Varying a nanobody against an Acinetobacter protein

The target is a surface-adhesin protein E-like domain-containing protein from Acinetobacter: MNNKFLIHCSVLFALSVPLSHGANWTAVSIKDDHSLYYDEESIKIVNGDTNLKQVWQKVIFRIDTENTRKNDYMLSLEYFNCEDGKRALKKLYIYNANRTLKYNFTHEKLKFEDIVPESFSEIVFKSVCLKA

The starting nanobody, numbered sequentially like the target, is: QVQLQESGGGLVQPGGSLRLSCAASGFTVDDYGMMWVRQAPGEGREWVSSIDYGTDKTYYADSVKGRFTIARDNVKNTLYLLMDSLKSDDTAVYYCARFDINTRKLSGSWGQGTQVTVSS

Predicted starting complex, target first:
Amino acid sequence: MNNKFLIHCSVLFALSVPLSHGANWTAVSIKDDHSLYYDEESIKIVNGDTNLKQVWQKVIFRIDTENTRKNDYMLSLEYFNCEDGKRALKKLYIYNANRTLKYNFTHEKLKFEDIVPESFSEIVFKSVCLKA
Amino acid sequence: QVQLQESGGGLVQPGGSLRLSCAASGFTVDDYGMMWVRQAPGEGREWVSSIDYGTDKTYYADSVKGRFTIARDNVKNTLYLLMDSLKSDDTAVYYCARFDINTRKLSGSWGQGTQVTVSS
Repeated sequence: MNNKFLIHCSVLFALSVPLSHGANWTAVSIKDDHSLYYDEESIKIVNGDTNLKQVWQKVIFRIDTENTRKNDYMLSLEYFNCEDGKRALKKLYIYNANRTLKYNFTHEKLKFEDIVPESFSEIVFKSVCLKA
Repeated sequence: QVQLQESGGGLVQPGGSLRLSCAASGFTVDDYGMMWVRQAPGEGREWVSSIDYGTDKTYYADSVKGRFTIARDNVKNTLYLLMDSLKSDDTAVYYCARFDINTRKLSGSWGQGTQVTVSS
């Protein structure tokens, strides 16, 4: 079941491309319109606050949408406050299917806000902060 | 209250040039990532170019790289797309959009846009 998604990054090219940060993607939502992953090994405590965790995540879009084309993907670094259920986006990269970078964003100052129900952030929050 | 008004399109011959403008109100263009997208008849929206906030680093679709230039003027609160060496494949309605980092969505007017037609 999971081997398709565990080697997802290594299938991007037939070449022996070195895997960087994010090699061990854990699938947390696979739907007709998207695949959502996070990198468990990227989870780190931020600024010594055990309630503040960062995590890399990836979304692959499986159909065309208003905002994306099929096989576009996003890589993002999110901070989660596991105590109050808030999140902040630190970094975002958007690629088209040909791996052309469409957008790169880094927040210099974080804005923590409530997690939107049923969003990608909520799904990852549950896996990172509420692991049962 | 957020408004984006595209202009500057027109009919040009292959190899021609155009400058598109996107006048913004209700927000400051320097505070957001901004993008140009285009839509040919019967097709979905295609990303063309982006400029990030803070660093003003620019990004281009492979199909337009080297021919198009995105820029913004913070005094006029306006986003530009400078298009050179236009080809028939560039024919589309062009829209500007603001990228909302927190929702991860493009927010555009999605209204009339500005029509670019490249024909011989």

All structures and binding effects described here are computed predictions, not laboratory measurements.

What happens if the binder's CDR3 loop takes the swap Lys105Arg? Predicted binding is essentially unchanged, and the starting design remains the current lead. The start cannot be placed reliably on the target, and the arginine, which keeps the positive charge, only grazes target Asn67.

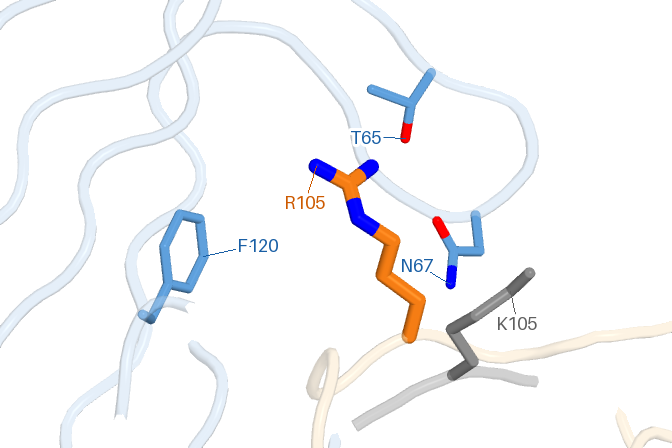
Lys105Arg is shown with the old side chain gray, the new one orange, and target Thr65, Asn67 and Phe120 blue. Dashes in these pictures mark polar contacts in a single prediction; some don't hold up in repeat predictions, and the text doesn't count them.

How does the binder fare with Ile101Ser and Lys105Ser together? It is expected to be a stronger binder and becomes the current lead. A defined pose appears, in which Ser101 hydrogen-bonds to target Glu113, rests against target Leu89 and bonds through its backbone to target Arg87. Ser105 only brushes target Asn67. The small polar side chain at 101 may matter more, but neither swap is tested alone.

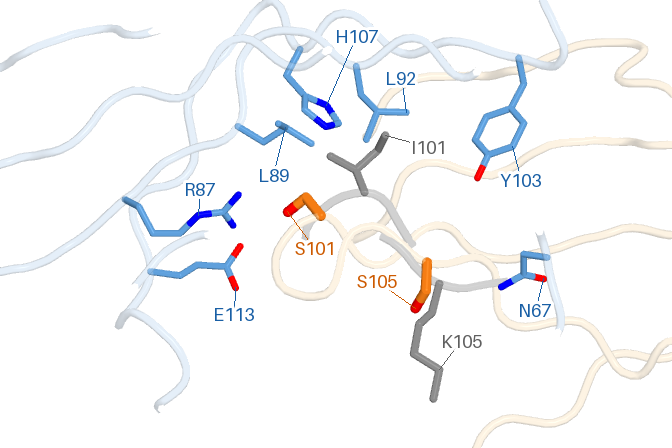
Ile101Ser and Lys105Ser appear with target residues including Asn67, Arg87, Leu89 and Glu113.

What do Ser50Thr in CDR2 and Asn102Asp in CDR3 do? Predicted binding is reduced, and the pose becomes uncertain. In the current lead, Ser50 lies against target Phe105 and Asn102 hydrogen-bonds to the backbone of target Asp114. Threonine adds a methyl group, while aspartate replaces a hydrogen-bond donor with a negative charge near acidic target residues. Either could be responsible.

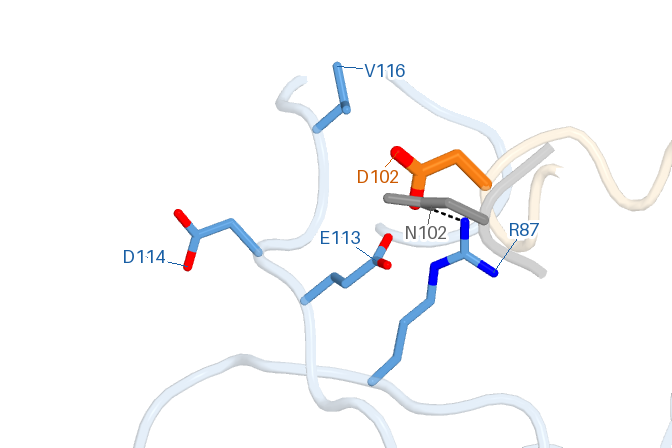
Asn102Asp is drawn with target Arg87, Glu113, Asp114 and Val116.

What about Asp52Gln with Tyr53Thr, both in CDR2? This candidate is expected to be a weaker binder, with no dependable pose. Asp52 normally hydrogen-bonds to target His107 and the backbone of target Glu108, while Tyr53 lies along target His107, Lys109 and Lys111, bonding to both lysines' backbones. A longer, neutral glutamine and a much shorter threonine probably cannot reproduce that arrangement.

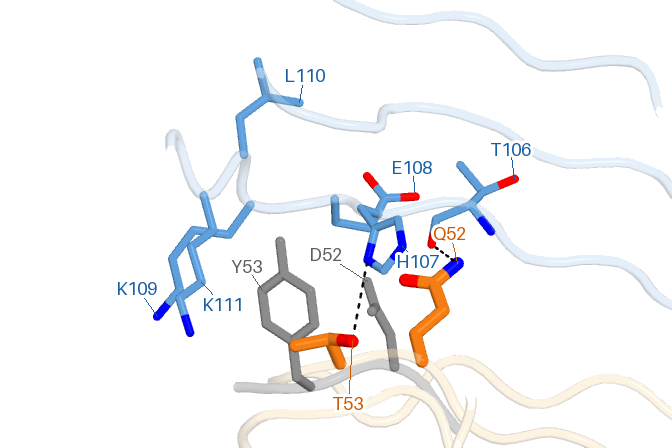
Asp52Gln and Tyr53Thr are shown with the target stretch from Thr106 to Lys111.

Does Phe99Leu in CDR3 make a difference? Yes, predicted binding is reduced. The binder's Phe99 sits against a hydrophobic patch formed by target Leu89, Leu92 and Phe105, and with leucine no clear pose emerges. Leucine is also hydrophobic, so the ring's size and flat shape seem to matter.

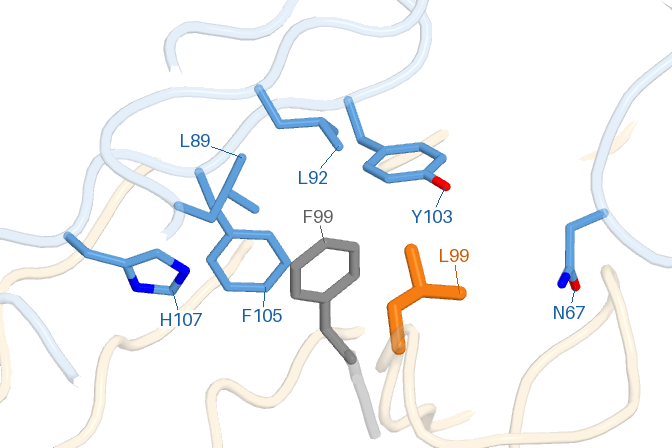
Phe99Leu is overlaid on the earlier pose, with target residues including Leu89, Leu92 and Phe105.

What follows from pairing Gly33Leu in CDR1 with Asp52Leu? A much weaker binder is expected, and its placement is unresolved. Gly33 just reaches target Phe105, so a leucine there may crowd the interface. Leucine at 52 cannot make aspartate's hydrogen bonds to target His107 and Glu108. The two effects cannot be separated here.

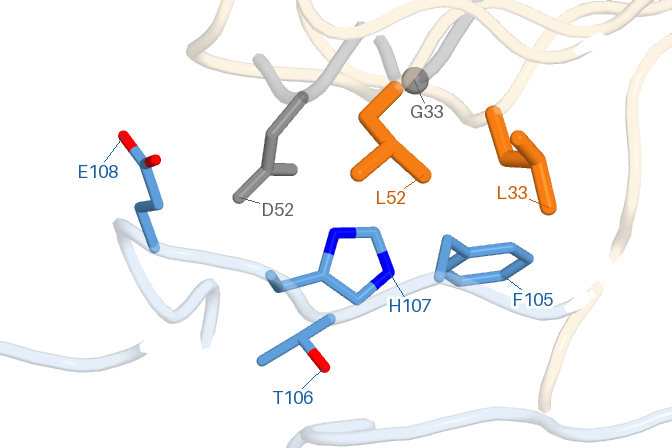
Gly33Leu and Asp52Leu appear with target Phe105, Thr106, His107 and Glu108.

How does Ser50Trp fare on its own? Predicted binding is sharply reduced. The small serine fits against target Phe105, whereas the tryptophan candidate has no convincing pose. Limited room is a plausible reason, and would also fit the earlier candidate with threonine here.

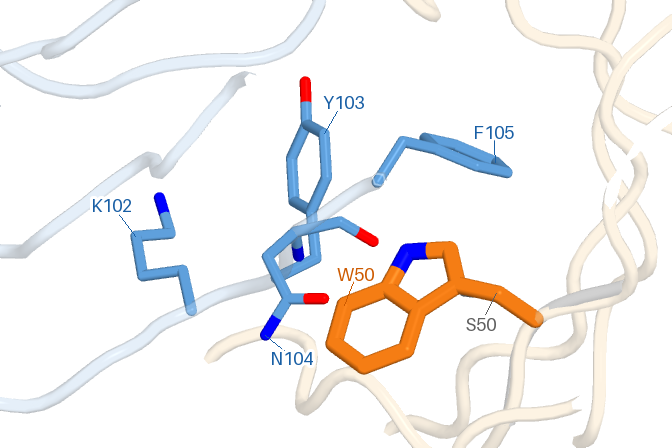
Ser50Trp is overlaid on the earlier pose, with target Lys102, Tyr103, Asn104 and Phe105.

What if Asp52Arg is combined with Asn102Trp? This candidate is expected to be a far weaker binder and cannot be positioned reliably. Arginine reverses the charge and lengthens the side chain facing target His107, while tryptophan replaces the compact amide that bonds to target Asp114's backbone. Either swap, or both, may disrupt a close polar fit.

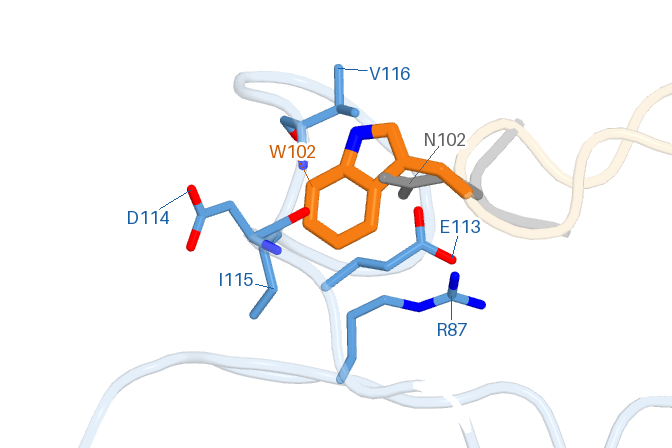
Asn102Trp is overlaid on the earlier pose, with target Arg87 and Glu113 through Val116.

What does Phe99Met do? It greatly reduces predicted binding, leaving no trustworthy pose. A flexible methionine apparently cannot replace the ring against target Leu89, Leu92 and Phe105. Taken with the leucine result, this suggests that hydrophobicity alone is not enough at this position.

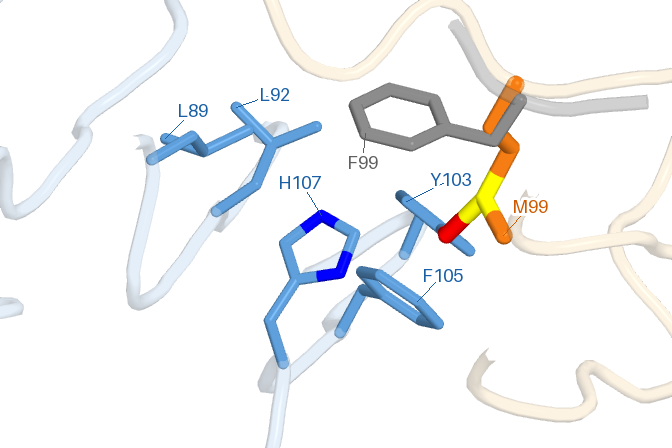
Phe99Met is drawn with target Leu89, Leu92, Tyr103, Phe105 and His107.

What comes of Gly108Ile in CDR3? Predicted binding is improved, making this the current lead. Glycine only skims target Glu66, but isoleucine packs against target Asn67, Tyr103 and Phe105, plausibly giving the two rings a hydrophobic partner. The binder also shifts. Its framework Val37 meets target Tyr103, and its Trp47 meets target Leu101 and pairs backbones with target Lys102. In exchange, Ser50 leaves target Phe105, and hydrogen bonds to the backbones of target Glu66 and Thr106 are lost.

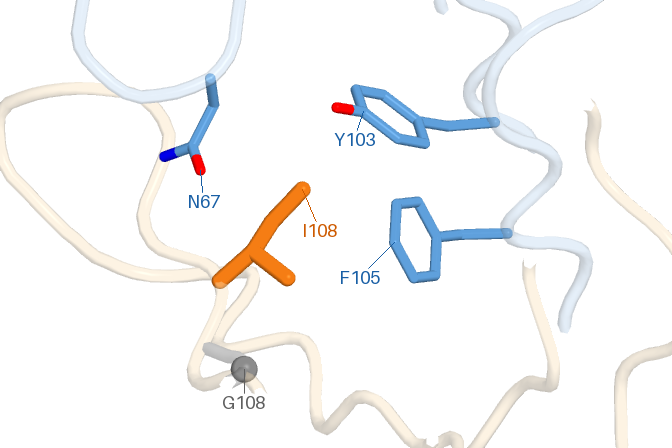
Gly108Ile is shown with the old binder overlaid on the new pose, beside target Asn67, Tyr103 and Phe105.

How do Ser101Glu and Asn102Asp act together? The result is expected to be a weaker binder. Glu101 still touches target Leu89 and adds a hydrogen bond to target His107, but loses the backbone bond to target Arg87. Asp102 forms a salt bridge with that arginine in place of asparagine's contacts with target Glu113 and Asp114. The new bonds may not repay those losses, or the cost of added negative charge near an acidic loop.

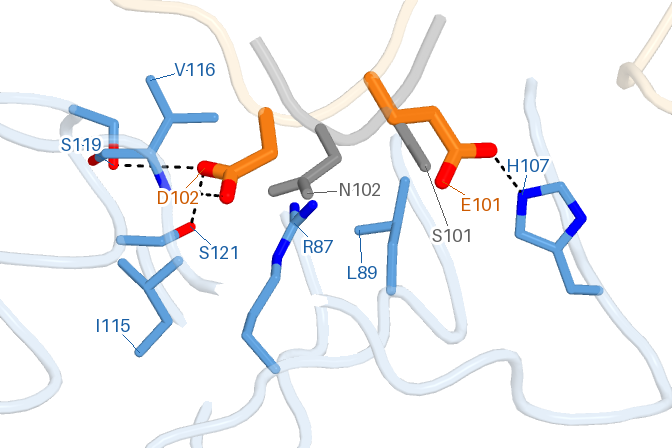
Ser101Glu and Asn102Asp appear with target residues including Arg87, Leu89 and His107.

What is the effect of Gly33Met? Predicted binding is reduced. Glycine has no steady contact in the current lead, while methionine packs against target Phe105 and His107. However, the pose moves, and despite some gains elsewhere, binder Val37 and Trp47 lose their contacts with target Tyr103, Leu101 and Lys102. Making room for the side chain seems to pull the framework away.

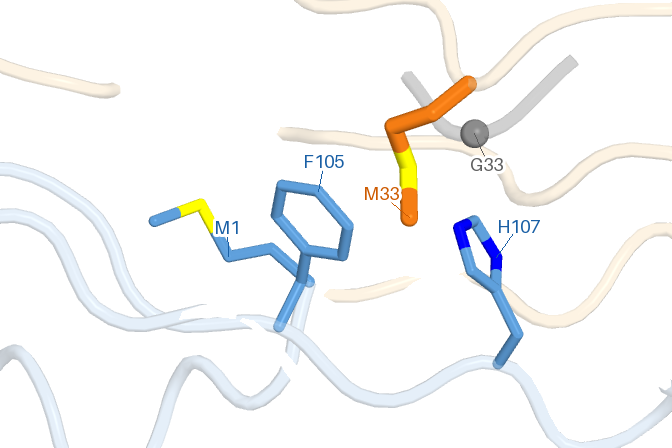
Gly33Met is drawn with target Met1, Phe105 and His107.

Where does Met35Ser in CDR1 leave the binder? It is expected to be a much stronger binder and takes over as the current lead. Methionine lies against target Tyr103 and Phe105, whereas serine stays against the tyrosine and adds a hydrogen bond to it. A small hydroxyl-bearing residue probably suits this partly polar ring better. Elsewhere, binder Arg45 gains a backbone hydrogen bond to target Asn96, Lys57 meets target Glu108, and Tyr53 trades contacts with target Lys109 and Lys111 for a hydrogen bond to target His107.

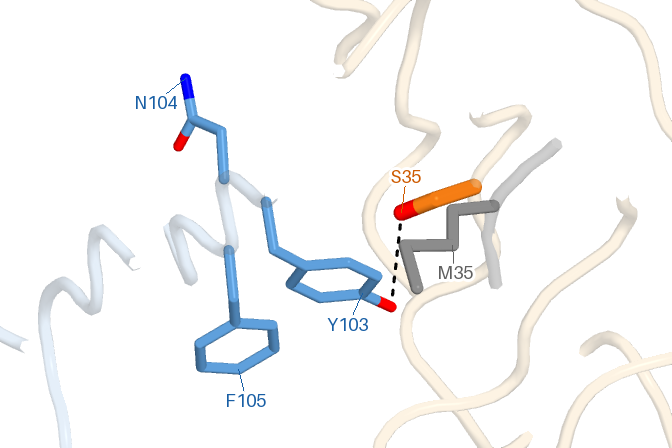
Met35Ser is shown with target Tyr103, Asn104 and Phe105.

How does the current lead respond to Gly33Val? Predicted binding is greatly reduced. Valine presses on target Phe105, which glycine only grazes, and binder Tyr59 also gains contacts. Yet hydrogen bonds from binder Arg45, Trp47 and Ser50 to target Asn96, Leu101 and Asn104 disappear. As with methionine, extra bulk here seems to cost contacts farther along the interface.

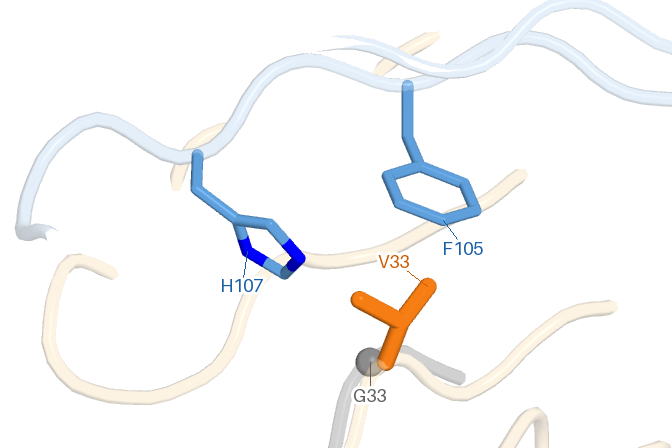
Gly33Val appears with target Phe105 and His107.

What happens with Thr103Leu in the binder's CDR3? A far weaker binder is expected. Threonine lightly touches target Val116 and Ser119, and leucine brushes only the serine. Binder Ala97 loses contact with target Tyr103, as does Ile108 with target Asn67, while Tyr53 regains target Lys111. These modest changes do not explain so large a drop.

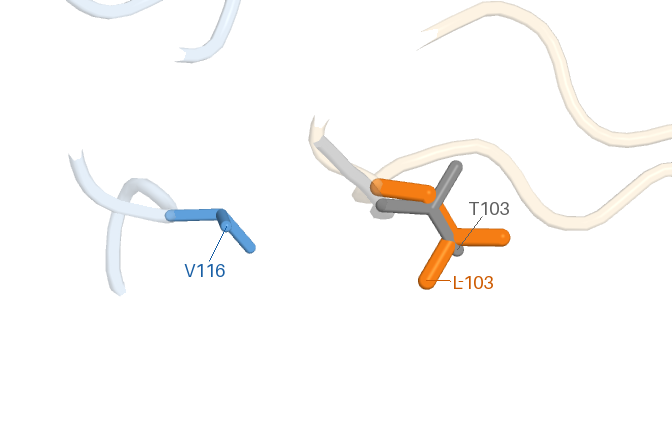
Thr103Leu is drawn with target Val116.

The best candidate overall carries Met35Ser, Ile101Ser, Lys105Ser and Gly108Ile, and is expected to be a much stronger binder than the start: QVQLQESGGGLVQPGGSLRLSCAASGFTVDDYGMSWVRQAPGEGREWVSSIDYGTDKTYYADSVKGRFTIARDNVKNTLYLLMDSLKSDDTAVYYCARFDSNTRSLSISWGQGTQVTVSS

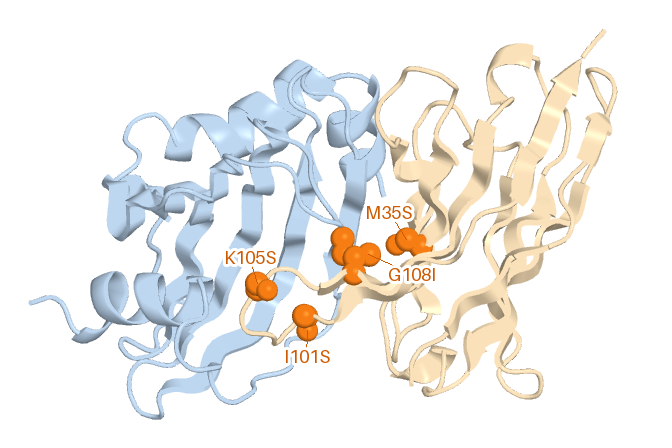
The whole complex shows the target in pale blue and the binder in pale orange, with side chains that differ from the start as orange spheres.

The predictions favor a binder that surrounds target Tyr103 and covers the neighboring hydrophobic patch of Leu89, Leu92 and Phe105. On the binder, that means an aromatic ring at 99, a hydrophobic side chain such as isoleucine at 108 and a small hydrogen-bonding one at 35. Framework Val37, Trp47 and Trp110 support them, with Trp47 also pairing backbones with the target.

Around this core, the predictions favor compact polar residues: Ser50 bonding to target Asn104, Asp52 to target His107 and Glu108, Ser101 to target Arg87 and Asn102 to target Asp114. Binder Tyr53 adds a ring against target Phe105 and His107. Most of these preferences rest on paired swaps, so they are less certain individually.

The predictions also favor keeping the binder's Gly33 and Thr103, and avoiding bulk at 50, leucine or methionine at 99, and an acidic pair at 101 and 102. A swap that adds contacts locally can still reduce predicted binding, so each is best judged across the whole interface.